# Mutating a nanobody against a DUF2790 domain-containing protein

The target was a DUF2790 domain-containing protein from Gammaproteobacteria.

Target sequence: MSLRYLPGLSLLLAATAQAATPVPVYHYGMPVDVARVLQLSEPASDTCEVVLASMVYVDSAGRQHSLQYLKLARVCTDRG

Starting nanobody sequence: QLQLQESGPGLVKPSETLSLTCTVSGGSVLKRSDSWGWIRQPPGKGLEWIGHINYRKSAKYNPSLENRVTISVDTSKNQFSLKLSSVTAADTAVYYCARSGPWKPLPTLLDYRGQGTLVTVSS

Folding the sequences together gives this model.
């Protein structure tokens, strides 16, 4: 068994939580170009509340975006 | 451009009925694709859904409130309203009127477009 222990500063890699661009929250009238939806997700909720859901989509130029939006939690939802 | 404006008393006594009106401009309460509703935010808490109503005047309510809540539409004034009966201090919140529209990629999208109005339940 070869033991090559190198004490290093590699632990600093965990501190690279970096230039995260804020994900915009949809509001009425916002121009949004959605050519294809890749993913929809939302927080689980056992209570009837408004939740902040997320969409990942591709626009007509092929660029990927994320967008958040308010919706009723699934426990509340009826087709209206 | 669509605008929603809440109006009504900011102070309600316990056991009485909270009554609010939302005036819609730049849009119509009769639009078949839209639902119109109320949400509220108690101090320091998250947003709670109260209910919504569609163009057919079919209403849906939060089960925890449904025994006390009525949402109505006045199509001649392009308004919808909230009545919440038998209020207690727990009903103190900022109340918002809101639209839920059918923006195609986001089924169940909820807009809330009003500024909100604080309603305090206090003796």
């Amino acid at each position: 068994m070869s033991l090559r222990y190198l004490p290093g500063l590699s632990l600093l890699l965990a501190a690279t939580a970096q230039a995260a661009t804020p994900v915009p929250v949809y509001h009425y009238g916002m121009p949004v170009d959605v050519a294809r939806v890749l993913q929809l997700s939302e927080p689980a909720s056992d209570t009837c509340e408004v939740v902040l859901a997320s969409m990942v989509y591709v626009d007509s130029a092929g660029r990927q975006h994320s967008l958040q939006y308010l919706k009723l939690a699934r426990v509340c939802t009826d087709r209206g | 451009q669509l605008q929603l404006q809440e109006s009504g008393p900011g102070l309600v006594k316990p056991s009485e009925t909270l009554s609010l009106t939302c005036t819609v401009s730049g849009g119509s309460v009769l639009k078949r694709s839209d639902s119109w509703g109320w949400i509220r935010q108690p101090p320091g808490k998250g947003l709670e859904w109260i209910g919504h109503i569609n163009y057919r005047k079919s209403a849906k309510y939060n089960p925890s409130l449904e025994n006390r809540v009525t949402i109505s539409v006045d199509t001649s004034k392009n308004q919808f309203s909230l009545k919440l009966s038998s209020v207690t201090a727990a009903d103190t919140a900022v109340y918002y009127c809101a639209r839920s529209g059918p923006w195609k990629p986001l089924p169940t999208l909820l807009d809330y477009r009003g500024q909100g109005t604080l309603v305090t339940v206090s003796s």

Nothing here was measured; all structures and outcomes are computed predictions.

## Design 1: Leu109

The first design put valine in place of Leu109 in CDR3, the nanobody's third binding loop. The starting binder could not be placed reliably on the target, so the leucine's contacts were unknown.

The Val109 variant showed essentially unchanged predicted binding. The shorter hydrophobic side chain left the placement uncertain, and the starting sequence remained the best design so far.

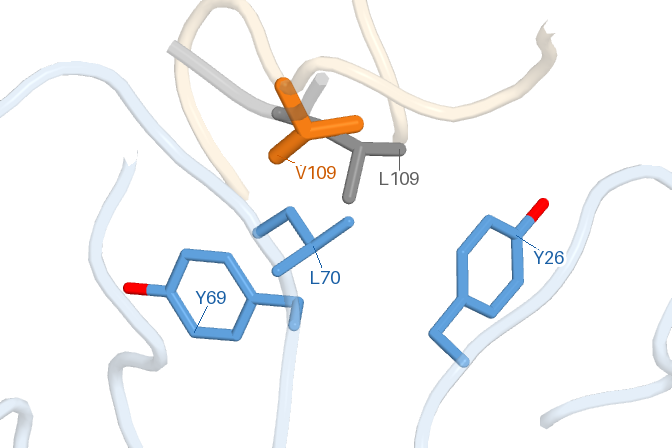
Valine (orange) in place of Leu109 (gray), with target Tyr26, Tyr69 and Leu70 in blue. The close-ups each come from a single predicted structure, whose polar contacts are dashed; only those that persist from model to model count as bonds in the text.

## Design 2: Lys60 and Asp111

This design combined leucine in place of Lys60, in the binder's CDR2 loop, with glutamate in place of Asp111, in CDR3. Neither original residue had known partners.

The variant was predicted to be a weaker binder than the best design so far. One mutation removed a positive charge and the other lengthened an acidic side chain, but neither could be singled out, and the complex stayed unresolved. Both were dropped.

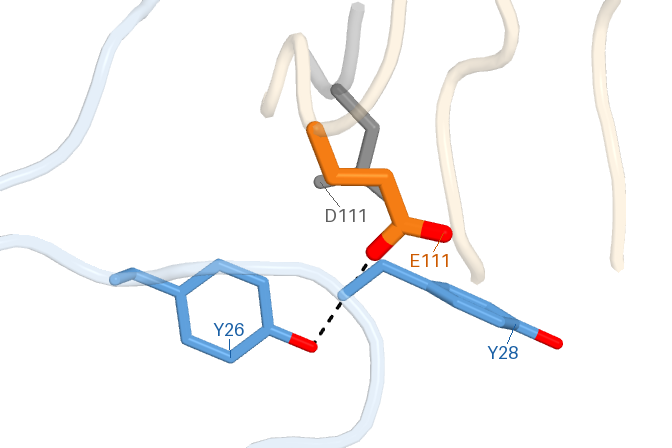
Glutamate in place of Asp111, with target Tyr26 and Tyr28.

## Design 3: Leu110

Next came isoleucine in place of Leu110, a CDR3 residue with no established contacts.

In the Ile110 variant, the binder's modelled hold on the target was about the same. Moving the side chain's branch closer to the backbone did not by itself settle where the binder sat, and the mutation was set aside.

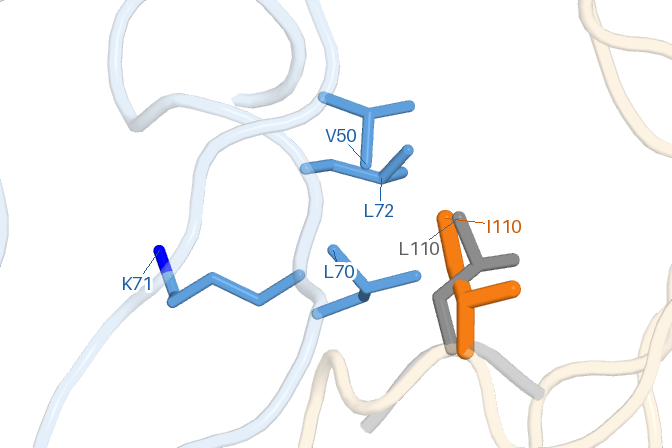
Isoleucine in place of Leu110, with target Val50, Leu70, Lys71 and Leu72.

## Design 4: Arg99

The binder received tyrosine in place of Arg99, at the start of CDR3. What the arginine touched was unclear.

In predicted binding, the Tyr99 variant underperformed the best design so far. A flexible, positive side chain had become an aromatic ring, but no dependable structure showed why that mattered. Arginine stayed.

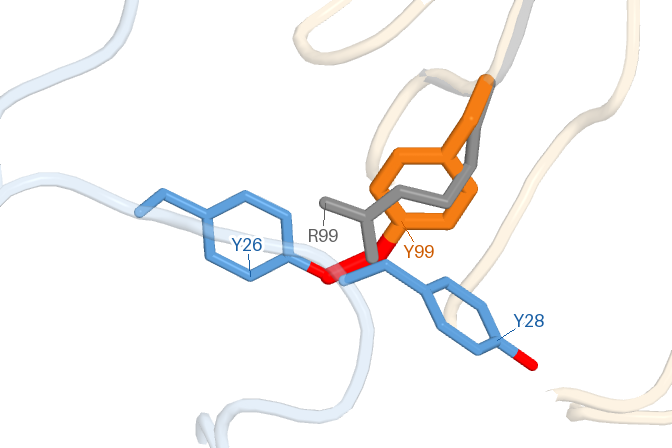
Tyrosine in place of Arg99, with the old binder overlaid on the new pose and target Tyr26 and Tyr28 drawn.

## Design 5: Trp103

This design put leucine in place of Trp103, a bulky CDR3 residue whose partners were undetermined.

Following the mutation, the binder was expected to bind about as tightly as the best design so far. Its position remained doubtful, so the result said little about the ring's role. The starting sequence was kept.

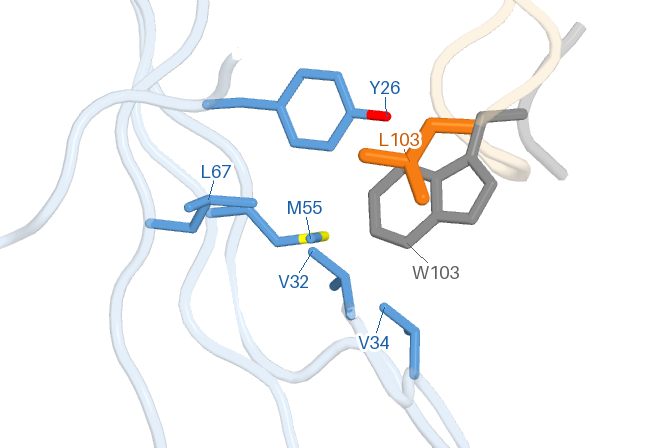
Leucine in place of Trp103, with target Tyr26, Val32, Val34, Met55 and Leu67.

## Design 6: Arg99

Here CDR3 carried methionine in place of Arg99, which still had no assignable contacts.

The binder with Met99 was computed to be a hit comparable to the best design so far, and was not adopted. Since methionine was tolerated and tyrosine was not, shape or flexibility may have mattered more than charge, although the binding geometry remained unknown.

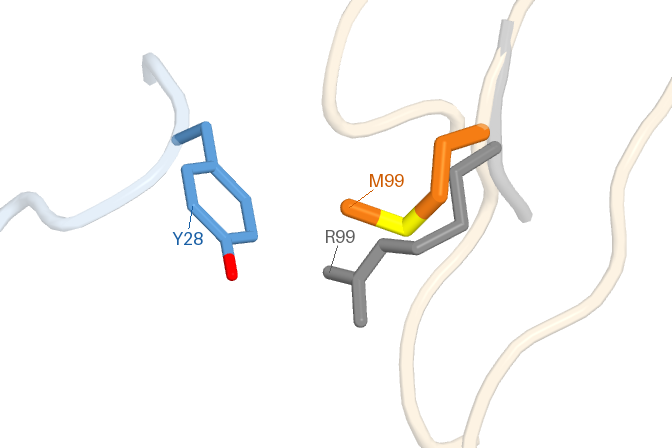
Methionine in place of Arg99, with target Tyr28.

## Design 7: Pro105 and Leu109

Two CDR3 mutations came together: isoleucine in place of Pro105 and valine in place of Leu109. Neither old residue could be located against the target.

The variant showed roughly unchanged predicted binding. Removing proline's backbone constraint while shortening the leucine produced no well-defined complex, and neither mutation was retained.

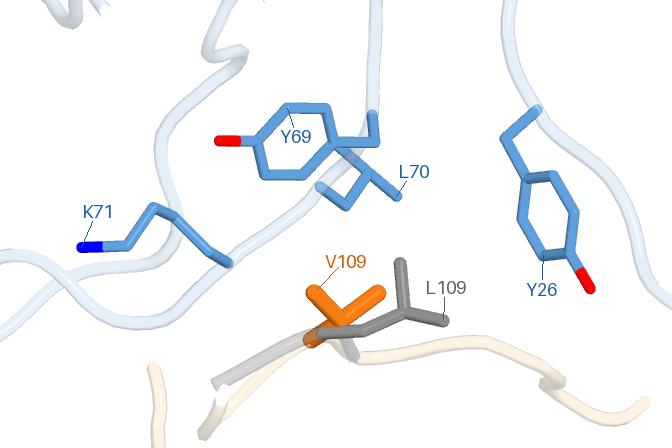
Valine in place of Leu109, with target Tyr26, Tyr69, Leu70 and Lys71.

## Design 8: Leu106

This design had histidine in place of Leu106, midway along CDR3, where the contacts were unresolved.

The His106 variant was modelled as a weaker binder than the best design so far. The position may have preferred a hydrophobic side chain to a polar ring, but the placement was too uncertain to confirm this. Leucine stayed.

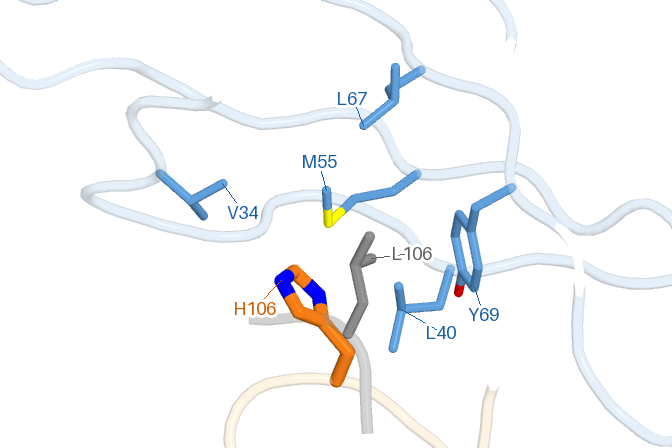
Histidine in place of Leu106, with target Val34, Leu40, Met55, Leu67 and Tyr69.

## Design 9: Lys60 and Asp111

The binder took threonine in place of Lys60 in CDR2 and proline in place of Asp111 in CDR3, replacing two charged residues with unknown partners.

In this variant, the predicted hold on the target was weaker, and no trustworthy arrangement emerged. Proline restricts the backbone and removes a hydrogen-bond donor, but its effect could not be separated from the threonine's. Both were discarded.

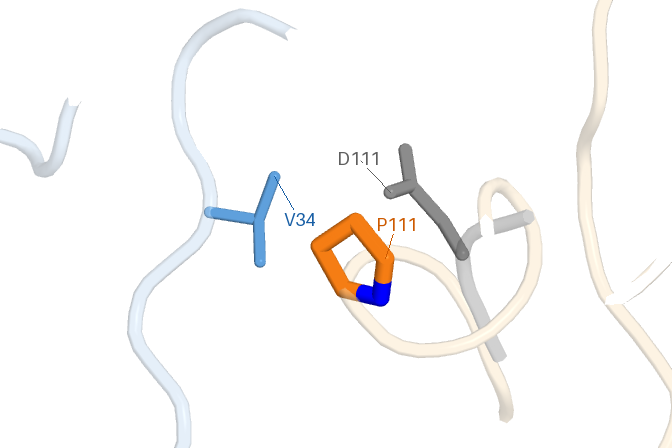
Proline in place of Asp111, with the old binder overlaid on the new pose and target Val34 drawn.

## Design 10: Gly101 and Leu110

This design paired arginine in place of Gly101 with isoleucine in place of Leu110. Neither CDR3 residue had established contacts.

The variant's computed binding outperformed the best design so far, and both mutations were carried forward. The binder now had a definite position, with Ile110 resting against target Val50 and forming a backbone-to-backbone hydrogen bond with target Leu70. Binder Arg101 made no consistent contact.

Isoleucine favors an extended backbone, which suits such pairing, yet alone it had changed little. The gain therefore seemed to need Arg101, alone or in combination, perhaps because replacing glycine restricted the loop's shape.

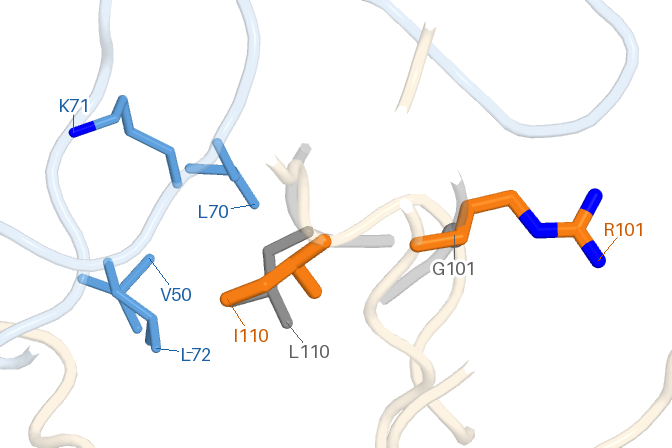
Isoleucine in place of Leu110 and arginine in place of Gly101, with target Val50, Leu70, Lys71 and Leu72.

## Design 11: Leu109

Next came isoleucine in place of Leu109, a CDR3 residue that lay against target Tyr26.

Following this mutation, the binder was predicted to bind far more tightly, and it became the best design so far. Ile109 kept the contact with target Tyr26 and also reached target Tyr69. Because leucine and isoleucine are the same size, shape was the likely cause: the repositioned branch seemed to fit both aromatic rings.

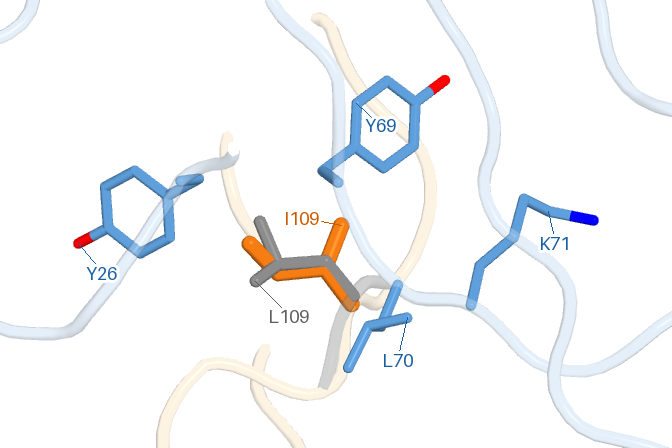
Isoleucine in place of Leu109, with target Tyr26, Tyr69, Leu70 and Lys71.

## Design 12: Asp111 and Tyr112

At the end of CDR3, this design put glycine in place of Asp111 and isoleucine in place of Tyr112. The aspartate had touched target Tyr26, and the tyrosine target Tyr28.

The binder with both mutations was a far weaker predicted hit than the best design so far, and was dropped. Ile112 still met target Tyr28, but Gly111 had no stable contact, and binder Leu2 lost its backbone hydrogen bond to target Tyr28. A looser backbone, the missing aromatic ring or both could have been responsible.

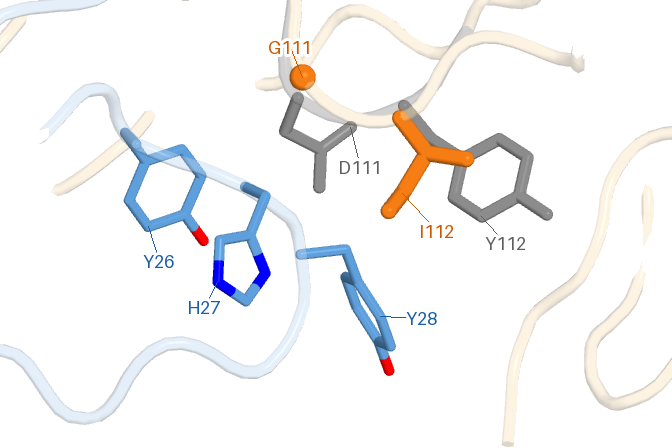
Glycine in place of Asp111 and isoleucine in place of Tyr112, with target Tyr26, His27 and Tyr28.

## Design 13: Trp103

Leucine in place of Trp103 was tried again, now with this CDR3 tryptophan touching target Tyr26, Val32 and Leu67.

The Leu103 variant showed better predicted binding and became the best design so far. Leucine kept only the contact with target Tyr26, so its own contacts did not explain the gain. A smaller side chain may have let the rest of the loop settle. The same mutation had been neutral in the starting binder, suggesting that its effect depended on the surrounding sequence.

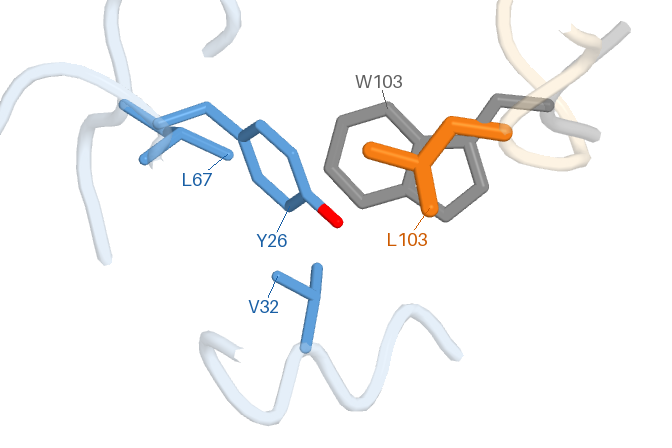
Leucine in place of Trp103, with target Tyr26, Val32 and Leu67.

## Design 14: Ile109

This design put tyrosine in place of Ile109, the CDR3 residue bridging target Tyr26 and Tyr69.

The Tyr109 variant was predicted to be a much weaker binder than the best design so far, and could no longer be positioned reliably. A large ring with a polar tip probably did not fit the space that isoleucine filled. Ile109 was retained.

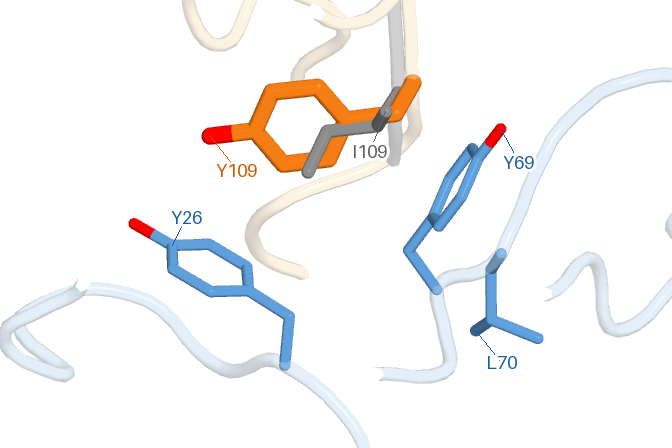
Tyrosine in place of Ile109, with target Tyr26, Tyr69 and Leu70.

## Design 15: Asp111

Here CDR3 carried leucine in place of Asp111. The aspartate sat against target Tyr26 and by now also shared a backbone-to-backbone hydrogen bond with target Tyr28.

In the Leu111 variant, the modelled hold on the target was far weaker, and the complex lost its defined arrangement. Leucine branches like aspartate but is nonpolar, so the acidic group may have helped support the loop's bound shape. Aspartate stayed.

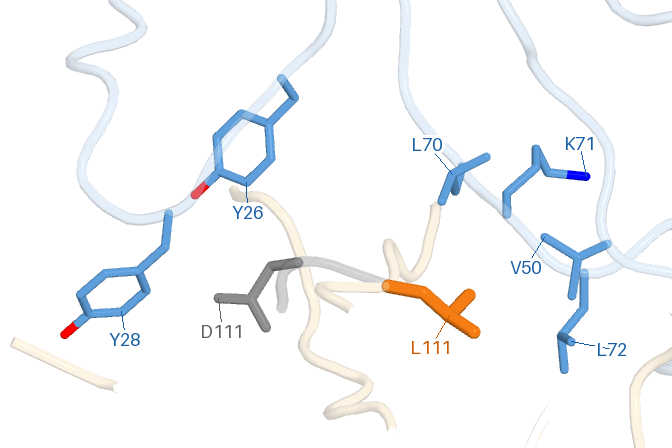
Leucine in place of Asp111, with target Tyr26, Tyr28, Val50, Leu70, Lys71 and Leu72.

## Design 16: Ile110

The binder received tryptophan in place of Ile110. This CDR3 isoleucine touched target Val50 and Leu70, and its backbone was hydrogen-bonded to that of Leu70.

The Trp110 variant's predicted binding underperformed the best design so far. Tryptophan preserved those interactions and reached target Lys71. Binder Trp49 also gained a backbone hydrogen bond with target Cys48, and binder Arg99 met target Tyr28, but binder Leu2 lost its hydrogen bond to that tyrosine. The bulky ring may have nudged the nanobody into a poorer fit despite the added contacts. Isoleucine was kept.

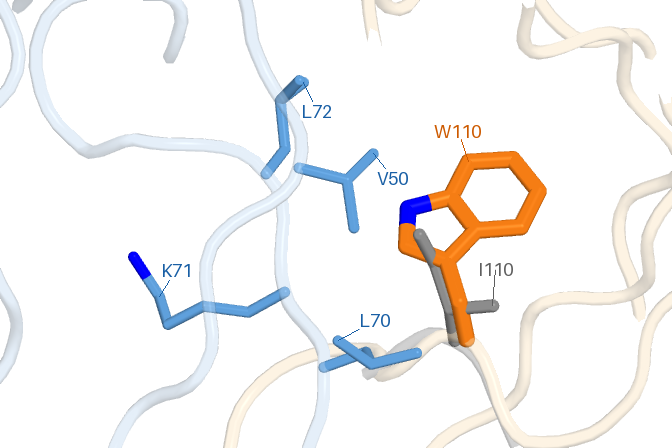
Tryptophan in place of Ile110, with target Val50, Leu70, Lys71 and Leu72.

## Design 17: Asp111

This design had glutamate in place of Asp111, the CDR3 residue that touched target Tyr26 and paired with the backbone of target Tyr28.

Following the mutation, the binder was expected to bind less tightly than the best design so far. Glu111 touched both tyrosines and hydrogen-bonded to target Tyr26, but lost the backbone pairing. Binder Arg101 also gained a hydrogen bond to target Tyr26, while binder Leu47 and Ile110 reached target Leu70 and Lys71, respectively. However, binder Asn62 no longer rested against target Cys48, nor binder Tyr112 against target Tyr28.

With the charge preserved, the extra length probably disturbed the fit. The mutation was not kept.

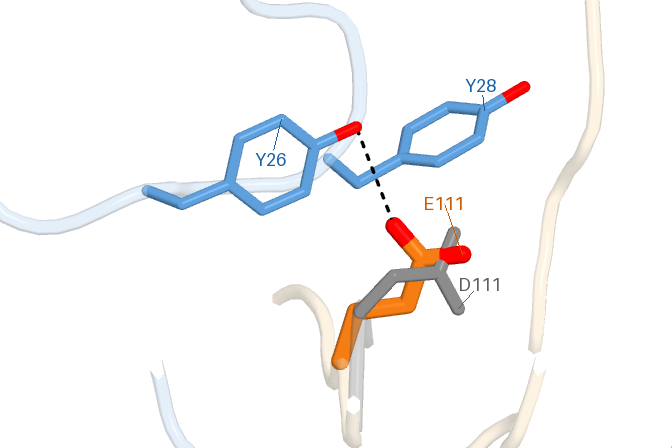
Glutamate in place of Asp111, with target Tyr26 and Tyr28.

## The resulting nanobody

The best design overall was design 13, carrying Arg101, Leu103, Ile109 and Ile110 in CDR3. It was predicted to bind far better than the starting nanobody, although confidence in its interface was only moderate.

Final sequence: QLQLQESGPGLVKPSETLSLTCTVSGGSVLKRSDSWGWIRQPPGKGLEWIGHINYRKSAKYNPSLENRVTISVDTSKNQFSLKLSSVTAADTAVYYCARSRPLKPLPTIIDYRGQGTLVTVSS

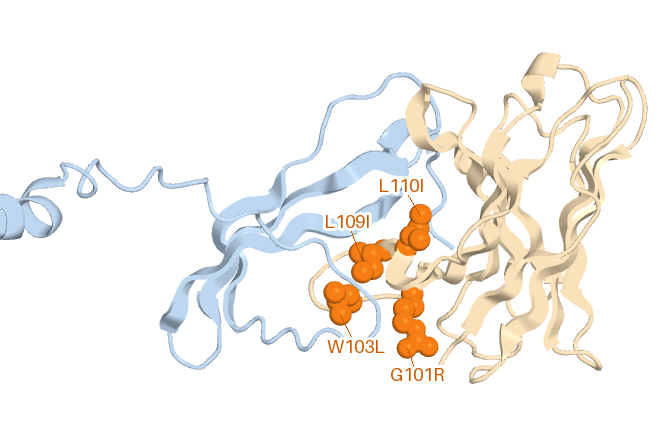
The whole final complex, with the target in pale blue, the binder in pale orange and the mutated side chains as orange spheres.

## What this target wants from a binder

The predictions favored a largely hydrophobic CDR3, anchored by residues 109 to 112. They preferred isoleucine at 109, against target Tyr26 and Tyr69, and isoleucine at 110, against target Val50 and Leu70. A short, acidic aspartate suited 111, next to Tyr112, which lay against target Tyr28 but was never mutated alone. Backbone hydrogen bonds tied binder positions 110 and 111 to target Leu70 and Tyr28.

Earlier in the loop, the favored design had Arg101, possibly shaping the backbone, and Leu103 against target Tyr26. Binder Pro105 met target Val34 and Val37, and binder Leu106 met target Met55 and Tyr69. The unmutated framework also took part: Gln1 and Leu2 touched target Tyr28, Ile39 and Leu47 touched target Val50, and Trp49 and Asn62 touched target Cys48.

The predictions disfavored tyrosine at 99 or 109, tryptophan at 110, histidine at 106 and every design that replaced Asp111. Once the binder had a defined position, they also preferred leucine to tryptophan at 103. Overall, they favored medium-sized hydrophobic side chains and intact backbone pairing over extra bulk, even when that bulk added contacts.